A cysteine sits at the heart of this site, at the end of a strand, just before a glycine-rich loop turns into a helix. It belongs to the target, a PTS EIIB type-3 domain-containing protein from Clostridium, and the binder is an 82-residue helical minibinder. All structures and binding outcomes here come from a predictive model, and none is measured.

Target sequence: MVNILVLCAGGMTSSLFVSKIVSEANKLGYNSTMEILSNKHKEDLDDKAIRFYYGGASLNKVNIKAQEEFYKTVKFVFLAPQVKYAFNDISEALKIYDIPCKVIDSMAFGRMNGKWVIDTLVDCRILAV

Starting binder: DDEDEVFELFFELIDLFAKLGKNPSEEAYQEFRRALRKLKEKIENDGIDDEEFKELLNLLEIEAIEVYERFRERNRKLDEEA

Computed backbone of the complex, before any changes:
């Protein structure tokens, strides 16, 4: 299971954008689903499946530590551009677990270009072509 | 071109959201509201029918309201303690 987070201010814009990411991934032949970021996590059934979590950008060292076993399975965190002010704090908290963090391009976000995320994950070798 | 101006206004709106999120204030909220109104007017005047973009703007508005309301609540609590 490849676990990816996509975060915004309150979870609403990330859920909309993640639906476009999932649609694009599945058109490209990946096996992807979406899930709300919560205190509970689904069992990992397939090493090659992708799960996109959506939610608010309230990550810090404390709440990541509280769910440490889950965050050890996270491969990448994307931030919506309207919460780019939180990038330094969130990326620093994620660095302890070697989790990459990136702000989504504003044009890709405004265009609902979910393929931008997939291409980023391929470029970073998180996903195979 | 009209699409270029719409996205320039959108980028400004995003920057104003980030400013509001970093340092909430009445002024930052009103700047965001003005930018959102200007962008929505441009969309209407140009006859743009991108419903997904309009949905994104509506969700951004709701998220900005939530940021502003949390700021208002914090100030009300601080006033009650004083």
């Amino acid at each position: 299971m490849v676990n990816i987070l996509v975060l915004c201010a309150g979870g609403m814009t990330s859920s909309l954008f993640v639906s476009k990411i999932v649609s694009e991934a599945n058109k490209l032949g990946y096996n992807s689903t979406m899930e709300i970021l919560s205190n509970k996590h689904k069992e990992d059934l397939d090493d090659k499946a992708i799960r996109f979590y959506y939610g608010g950008a309230s990550l810090n060292k404390v709440n990541i530590k509280a769910q440490e076993e889950f965050y050890k399975t996270v491969k990448f965190v994307f931030l919506a551009p309207q919460v780019k002010y939180a990038f330094n704090d969130i990326s620093e908290a994620l660095k302890i677990y070697d989790i990459p963090c990136k702000v989504i391009d504003s044009m890709a976000f405004g265009r609902m270009n979910g393929k931008w995320v997939i291409d980023t994950l391929v470029d970073c070798r998180i996903l195979a072509v | 071109d009209d699409e270029d101006e719409v996205f320039e206004l959108f980028f400004e709106l995003i920057d104003l959201f980030a400013k509001l999120g970093k340092n909430p204030s009445e002024e930052a909220y009103q700047e965001f509201r003005r930018a959102l109104r200007k962008l929505k007017e441009k969309i209407e005047n140009d006859g743009i029918d991108d419903e997904e973009f309009k949905e994104l703007l509506n969700l951004l508005e709701i998220e900005a309201i939530e940021v502003y309301e949390r700021f208002r609540e914090r100030n009300r609590k601080l006033d009650e303690e004083a």

The cysteine is the target's C8, followed by the A9–G11 loop and a helix bearing M12, T13, L16 and K20. The binder's third helix lies along this stretch, while its first crosses the target's P81–Y85 and S106–R111 segments. Each step mutates the template, meaning the best design so far, and is compared with it. The starting binder is the first template, and mutations always refer to the binder.

## Step 1: A18→R

A18, on the binder's first helix, rests against the target's K84. With arginine here, the design is far less likely to bind, by the model. No reliable bound arrangement emerges. A long, positive side chain probably has little room at this spot and may also be repelled by K84. The template keeps alanine.

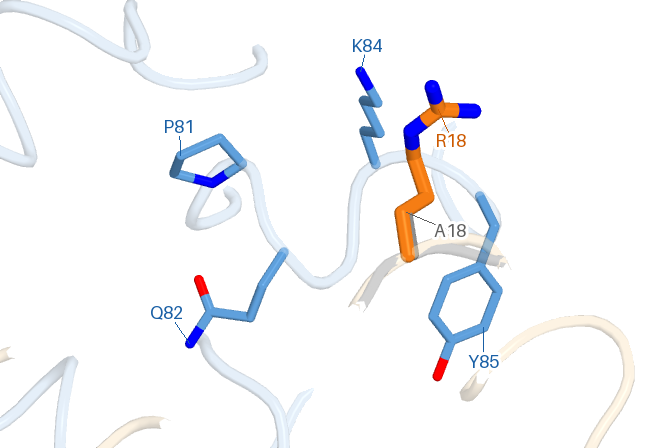
A18→R, overlaid on the template's pose near P81, Q82, K84 and Y85, with the old side chain gray, the new one orange and target residues blue. Each close-up shows one of several predicted models, with close polar atoms joined by dashes; a bond that most other predictions lack is treated as absent in the text.

## Step 2: A18→T + E55→Y

A18 touches the target's K84, and E55, on the third helix, touches the target's L16. Predicted affinity stays about level. T18 hydrogen-bonds to the backbone of the target's P81 and Q82 and lies against K84 and Y85. Y55 keeps the contact with L16, while the binder's L56 loses the target's T13. Threonine may be small enough to fit, with a hydroxyl that suits the nearby backbone, but the two mutations could also be offsetting each other. Neither is carried forward.

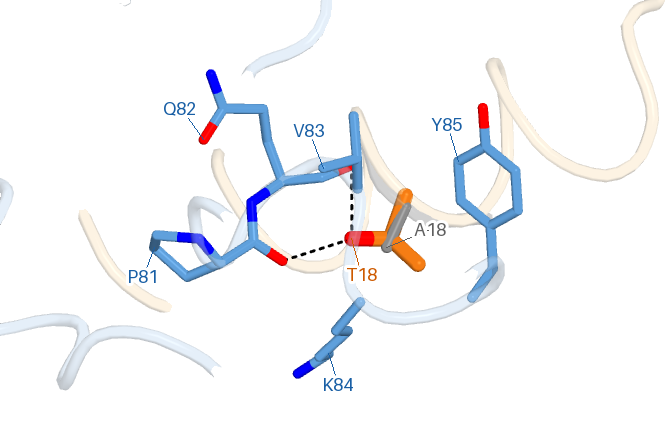
A18→T beside the target's P81 to Y85.

## Step 3: F53→H + E63→V

F53 covers the target's G110. E63 nestles against the target's A9, M12 and T13, hydrogen-bonding to the backbone of M12 and T13 and also to T13 and Q82. The pair is predicted to diminish binding sharply, and the model cannot place the binder with confidence. Valine cannot make glutamate's hydrogen bonds, and histidine is a more polar cover for glycine. Either could be responsible, and both are dropped.

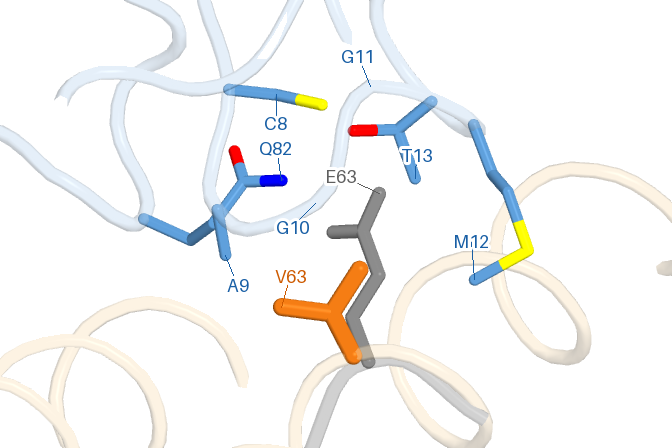
E63→V, overlaid on the template's pose by the target's C8 to T13 and Q82.

## Step 4: L39→F

L39 is on the second helix and has no lasting contact with the target. Predicted affinity falls steeply, with no dependable complex. Interface contacts do not explain this, though the larger ring might disturb how the binder's helices fit together. Leucine stays.

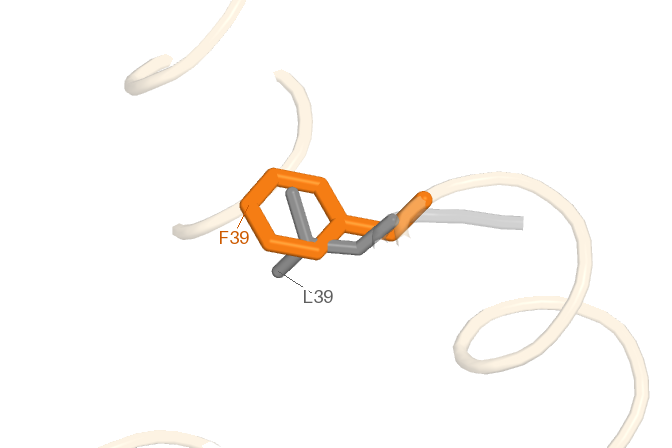
L39→F, with no target residue near enough to show.

## Step 5: L59→T

L59, on the third helix, spans the target's M12, T13 and L16. The variant is predicted to bind much more weakly. T59 reaches only M12, and nearby the binder's L56 loses T13 and its E63 no longer rests against M12. Threonine seems too short and polar for this largely greasy patch, and it is also a poorer helix former. The template is unchanged.

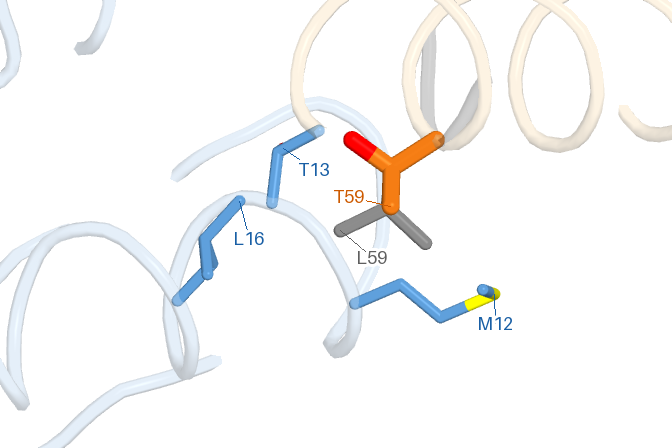
L59→T facing the target's M12, T13 and L16.

## Step 6: F7→L + L56→Y

F7 lies over the target's M107, G110 and R111, while L56 fits among its T13, L16, F109 and M112. By the model, binding becomes much less likely. L7 keeps M107 and R111 but misses G110, and Y56 has the same partners as the leucine. The binder's F10 gains the target's F109, but F53 loses G110 and E55 loses L16. A bulkier residue at 56 may shift its neighbors while a smaller one at 7 leaves a gap, though their effects cannot be separated. Neither is kept.

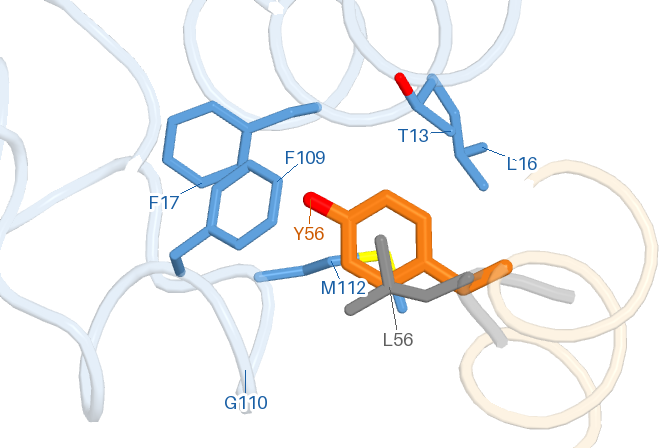
L56→Y among the target's T13, L16, F17, F109, G110 and M112.

## Step 7: E63→T

E63 is the glutamate hydrogen-bonded to the target's M12, T13 and Q82. Threonine is predicted to diminish binding severely, and no convincing pose remains. Backbone NH groups at the start of a helix welcome a negative charge, and glutamate probably supplies it. Threonine is polar, but short and uncharged. This loss could be enough to account for step 3 as well. E63 is retained.

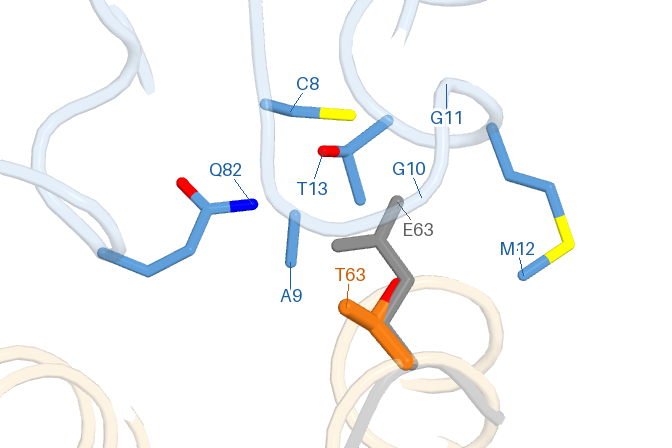
E63→T, overlaid on the template's pose at the target's C8 to T13 and Q82.

## Step 8: A18→K

Lysine replaces the alanine that sits against the target's K84. Predicted affinity drops a long way, and the binder's position becomes uncertain. As with arginine, length and positive charge both look ill suited to a close approach to K84. The mutation is discarded.

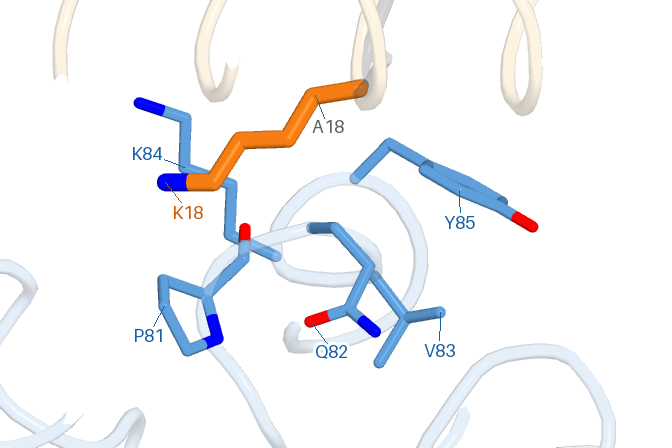
A18→K, overlaid on the template's pose next to the target's P81 to Y85.

## Step 9: L60→H + E63→L

L60 touches the target's T13 and Q82, beside the hydrogen bonds that E63 makes. This design is far less likely to bind, according to the model, which finds no settled complex. Leucine has some of glutamate's reach but no charge or hydrogen-bonding group. Since a change at 63 alone is so costly in step 7, little can be concluded about H60. The template keeps both original residues.

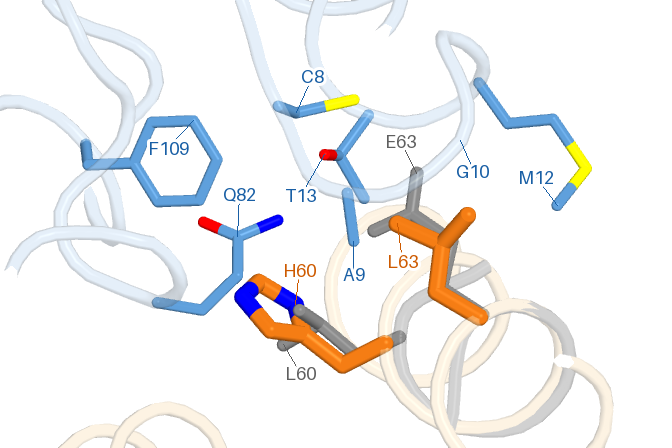
L60→H + E63→L, overlaid on the template's pose near the target's C8, A9, M12, T13, Q82 and F109.

## Step 10: L16→A

The binder's own L16, on its first helix, makes no consistent contact with the target. The alanine variant is predicted to bind more tightly. A16 stays clear of the target too, and the binder's E55 loses its contact with the target's L16. The contacts do not explain the gain, although alanine favors helices and might help the binder settle. L16→A joins the template.

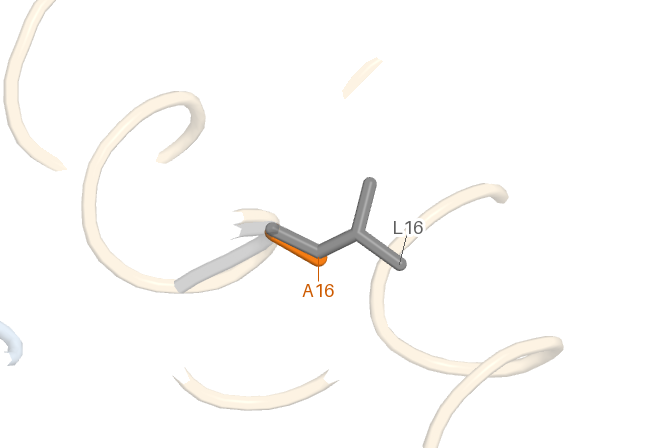
The binder's L16→A, too far from the target for any of its residues to appear.

## Step 11: A18→I

In the new template, A18 touches the target's Q82 and K84. With isoleucine, predicted affinity falls heavily. I18 adds Y85, and the binder's E52 now leans on the target's K20, but D15 loses its salt bridge with K84 and E63 fits less closely against T13. Isoleucine is uncharged, so bulk alone appears able to upset this position, and threonine may be near the size limit. Alanine remains.

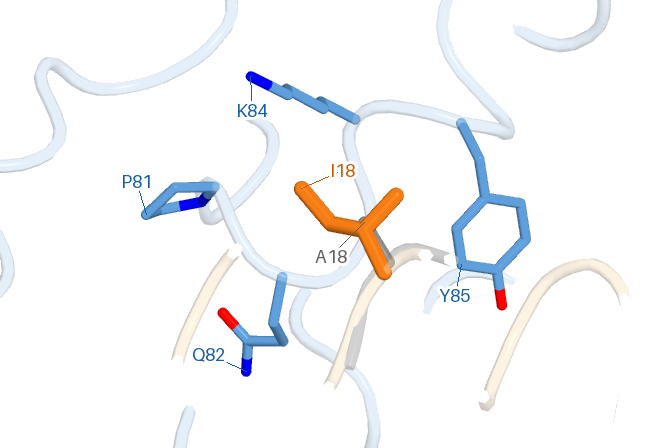
A18→I against the target's P81, Q82, K84 and Y85.

## Step 12: F10→K

F10, on the first helix, lies against the target's G110. The lysine variant is predicted to bind far more weakly, and the model offers no trustworthy pose. Glycine leaves a flat stretch of backbone that a ring can cover. Lysine probably removes that cover and brings a charge into a sheltered spot not far from the target's R111. F10 is kept.

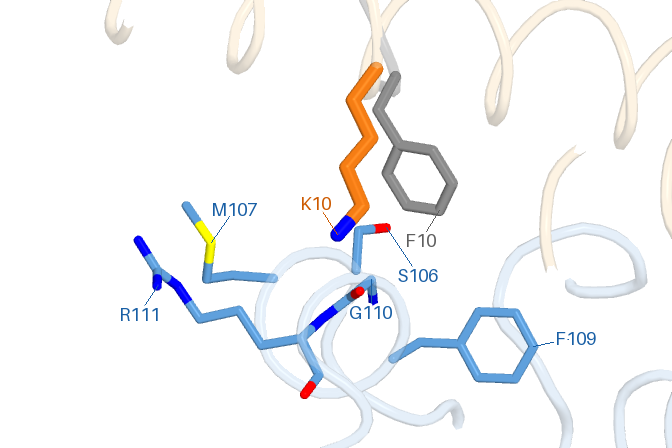
F10→K, overlaid on the template's pose near the target's S106, M107, F109, G110 and R111.

## Step 13: L56→R

L56 now sits among the target's T13, L16, F109 and G110. The model makes binding much less likely with arginine and yields no clear complex. This mostly nonpolar hollow seems a poor home for a long, charged side chain. The mutation is not adopted.

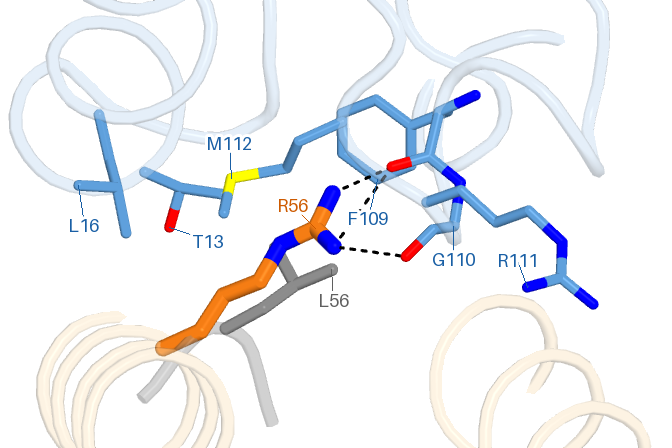
L56→R, overlaid on the template's pose among the target's T13, L16 and F109 to M112.

## Step 14: L56→F

Phenylalanine takes the place of the leucine touching the target's T13, L16, F109 and G110. Predicted affinity falls. F56 trades G110 for M112, the binder's F10 and I14 gain the target's F109, and L60 loses Q82. Being hydrophobic is apparently not enough, since the ring may force its neighbors to rearrange, as tyrosine may in step 6. Leucine stays in the template.

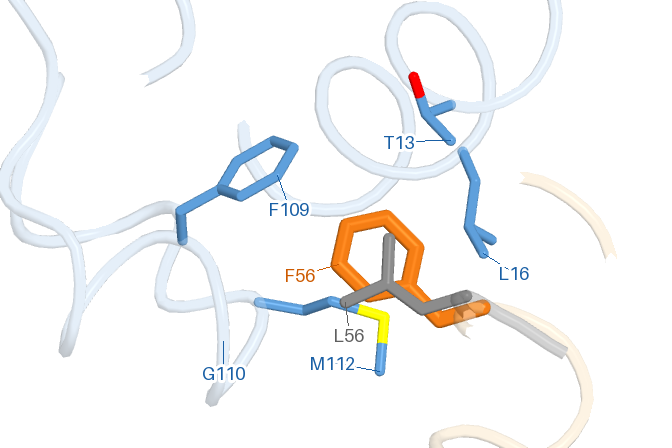
L56→F with the target's T13, L16, F109, G110 and M112.

## Step 15: D15→Y

D15, on the first helix, forms a salt bridge with the target's K84. Tyrosine is predicted to diminish binding. Y15 finds no stable partner on the target, and the binder's A18 loses K84 as well. The charge pair probably holds that lysine against the helix. D15 is retained.

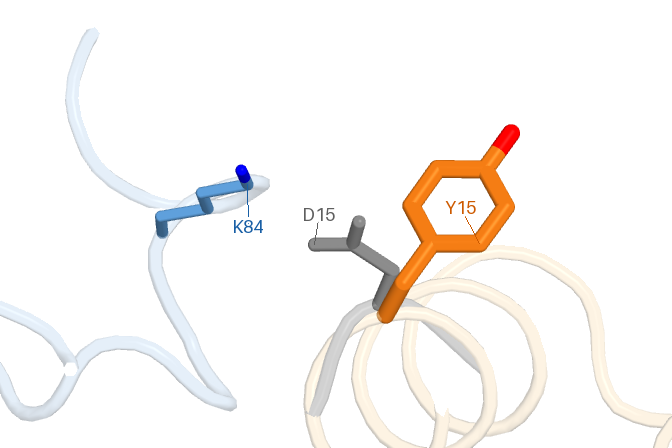
D15→Y near the target's K84.

## Step 16: L56→Q

Here glutamine replaces the leucine between the target's T13, L16, F109 and G110. The design is predicted to bind more weakly. Q56 hydrogen-bonds to the backbone of F109 and touches M112, but lets go of T13, L16 and G110. The binder's F10 and I14 again gain F109. The hydrogen bond seems not to repay the lost nonpolar fit, so the template stands.

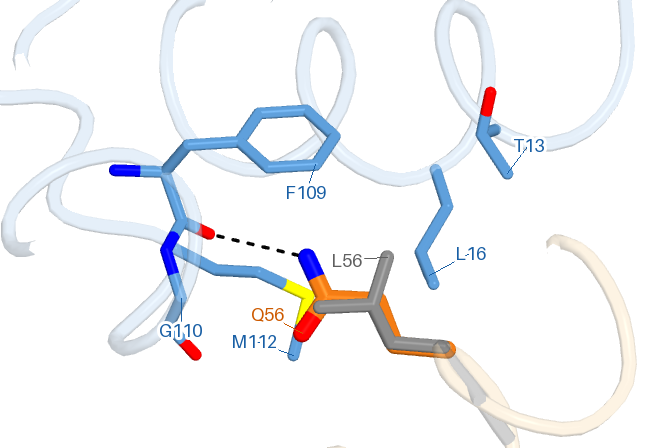
L56→Q among the target's T13, L16, F109, G110 and M112.

## Step 17: F7→E

F7 covers the target's M107, G110 and R111. With glutamate, the design is less likely to bind, by the model. E7 keeps M107 and forms a salt bridge with R111, and the binder's E55 regains the target's L16. However, E7 misses G110, as leucine does in step 6. The ring's broad surface is probably worth more than a charge pair with an arginine that the binder's E3 already engages. Phenylalanine stays.

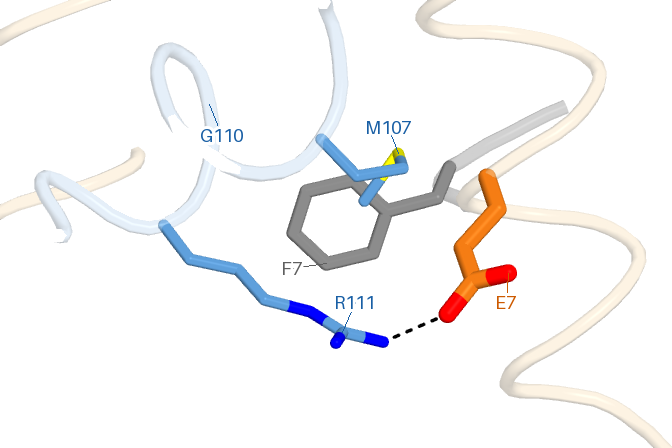
F7→E facing the target's M107, G110 and R111.

## Step 18: E52→I + E66→M

Both positions are on the third helix. E52 forms a salt bridge with the target's K20 and touches M112, while E66 only grazes M12. Together the mutations are predicted to boost binding. I52 lies against K20 and M112, and M66 reaches the target's G10. The binder's E55 recovers the target's L16, and E63 now touches C8. Nonpolar contact at each end of this stretch may seat the helix more closely, though neither mutation can be credited alone. Both enter the template.

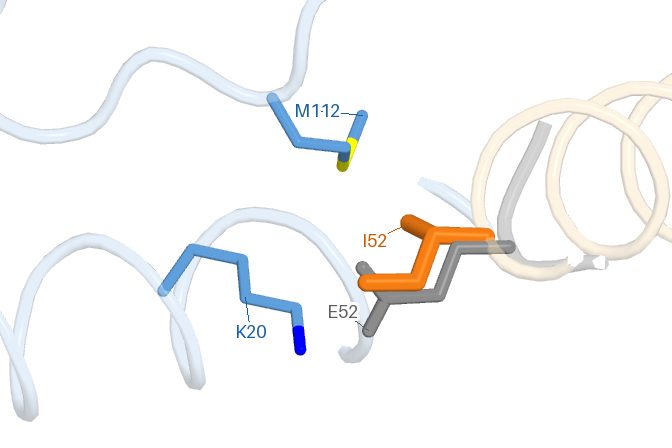
E52→I beside the target's K20 and M112.

## The resulting design

The best design overall carries L16→A + E52→I + E66→M. It is predicted to bind far more tightly than the starting binder, and the model is confident in its interface.

Final binder: DDEDEVFELFFELIDAFAKLGKNPSEEAYQEFRRALRKLKEKIENDGIDDEIFKELLNLLEIEAIMVYERFRERNRKLDEEA

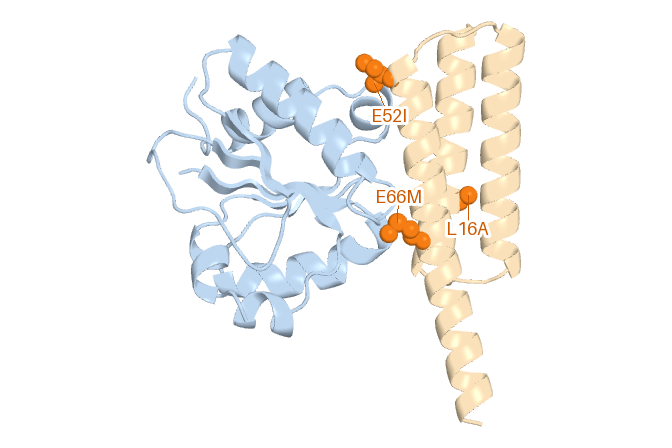
The whole final complex, with the target pale blue, the binder pale orange and side chains that differ from the start as orange spheres.

## What the target wants

The predictions favor a glutamate at binder position 63, hydrogen-bonded into the start of the helix that follows the target's C8. Every design lacking it loses its reliable pose. Beside it, they favor leucine at 59 over the target's M12, T13 and L16, and leucine at 56 between T13 and F109, where aromatic, polar and charged replacements all fare worse.

On the binder's first helix, the model prefers phenylalanines at 7 and 10 to cover the target's G110, aspartate at 15 to pair with K84, and a small residue at 18. The binder's F53 and L60 also make contact, but are never changed alone. Isoleucine at 52 and methionine at 66 are favored as a pair. Away from the interface, the model prefers alanine to leucine at binder position 16, and leucine to phenylalanine at 39.

The predictions argue against large or positive side chains at 18, positive charges at 10 and 56, and giving up a close nonpolar fit at 7 or 56 for a new polar contact.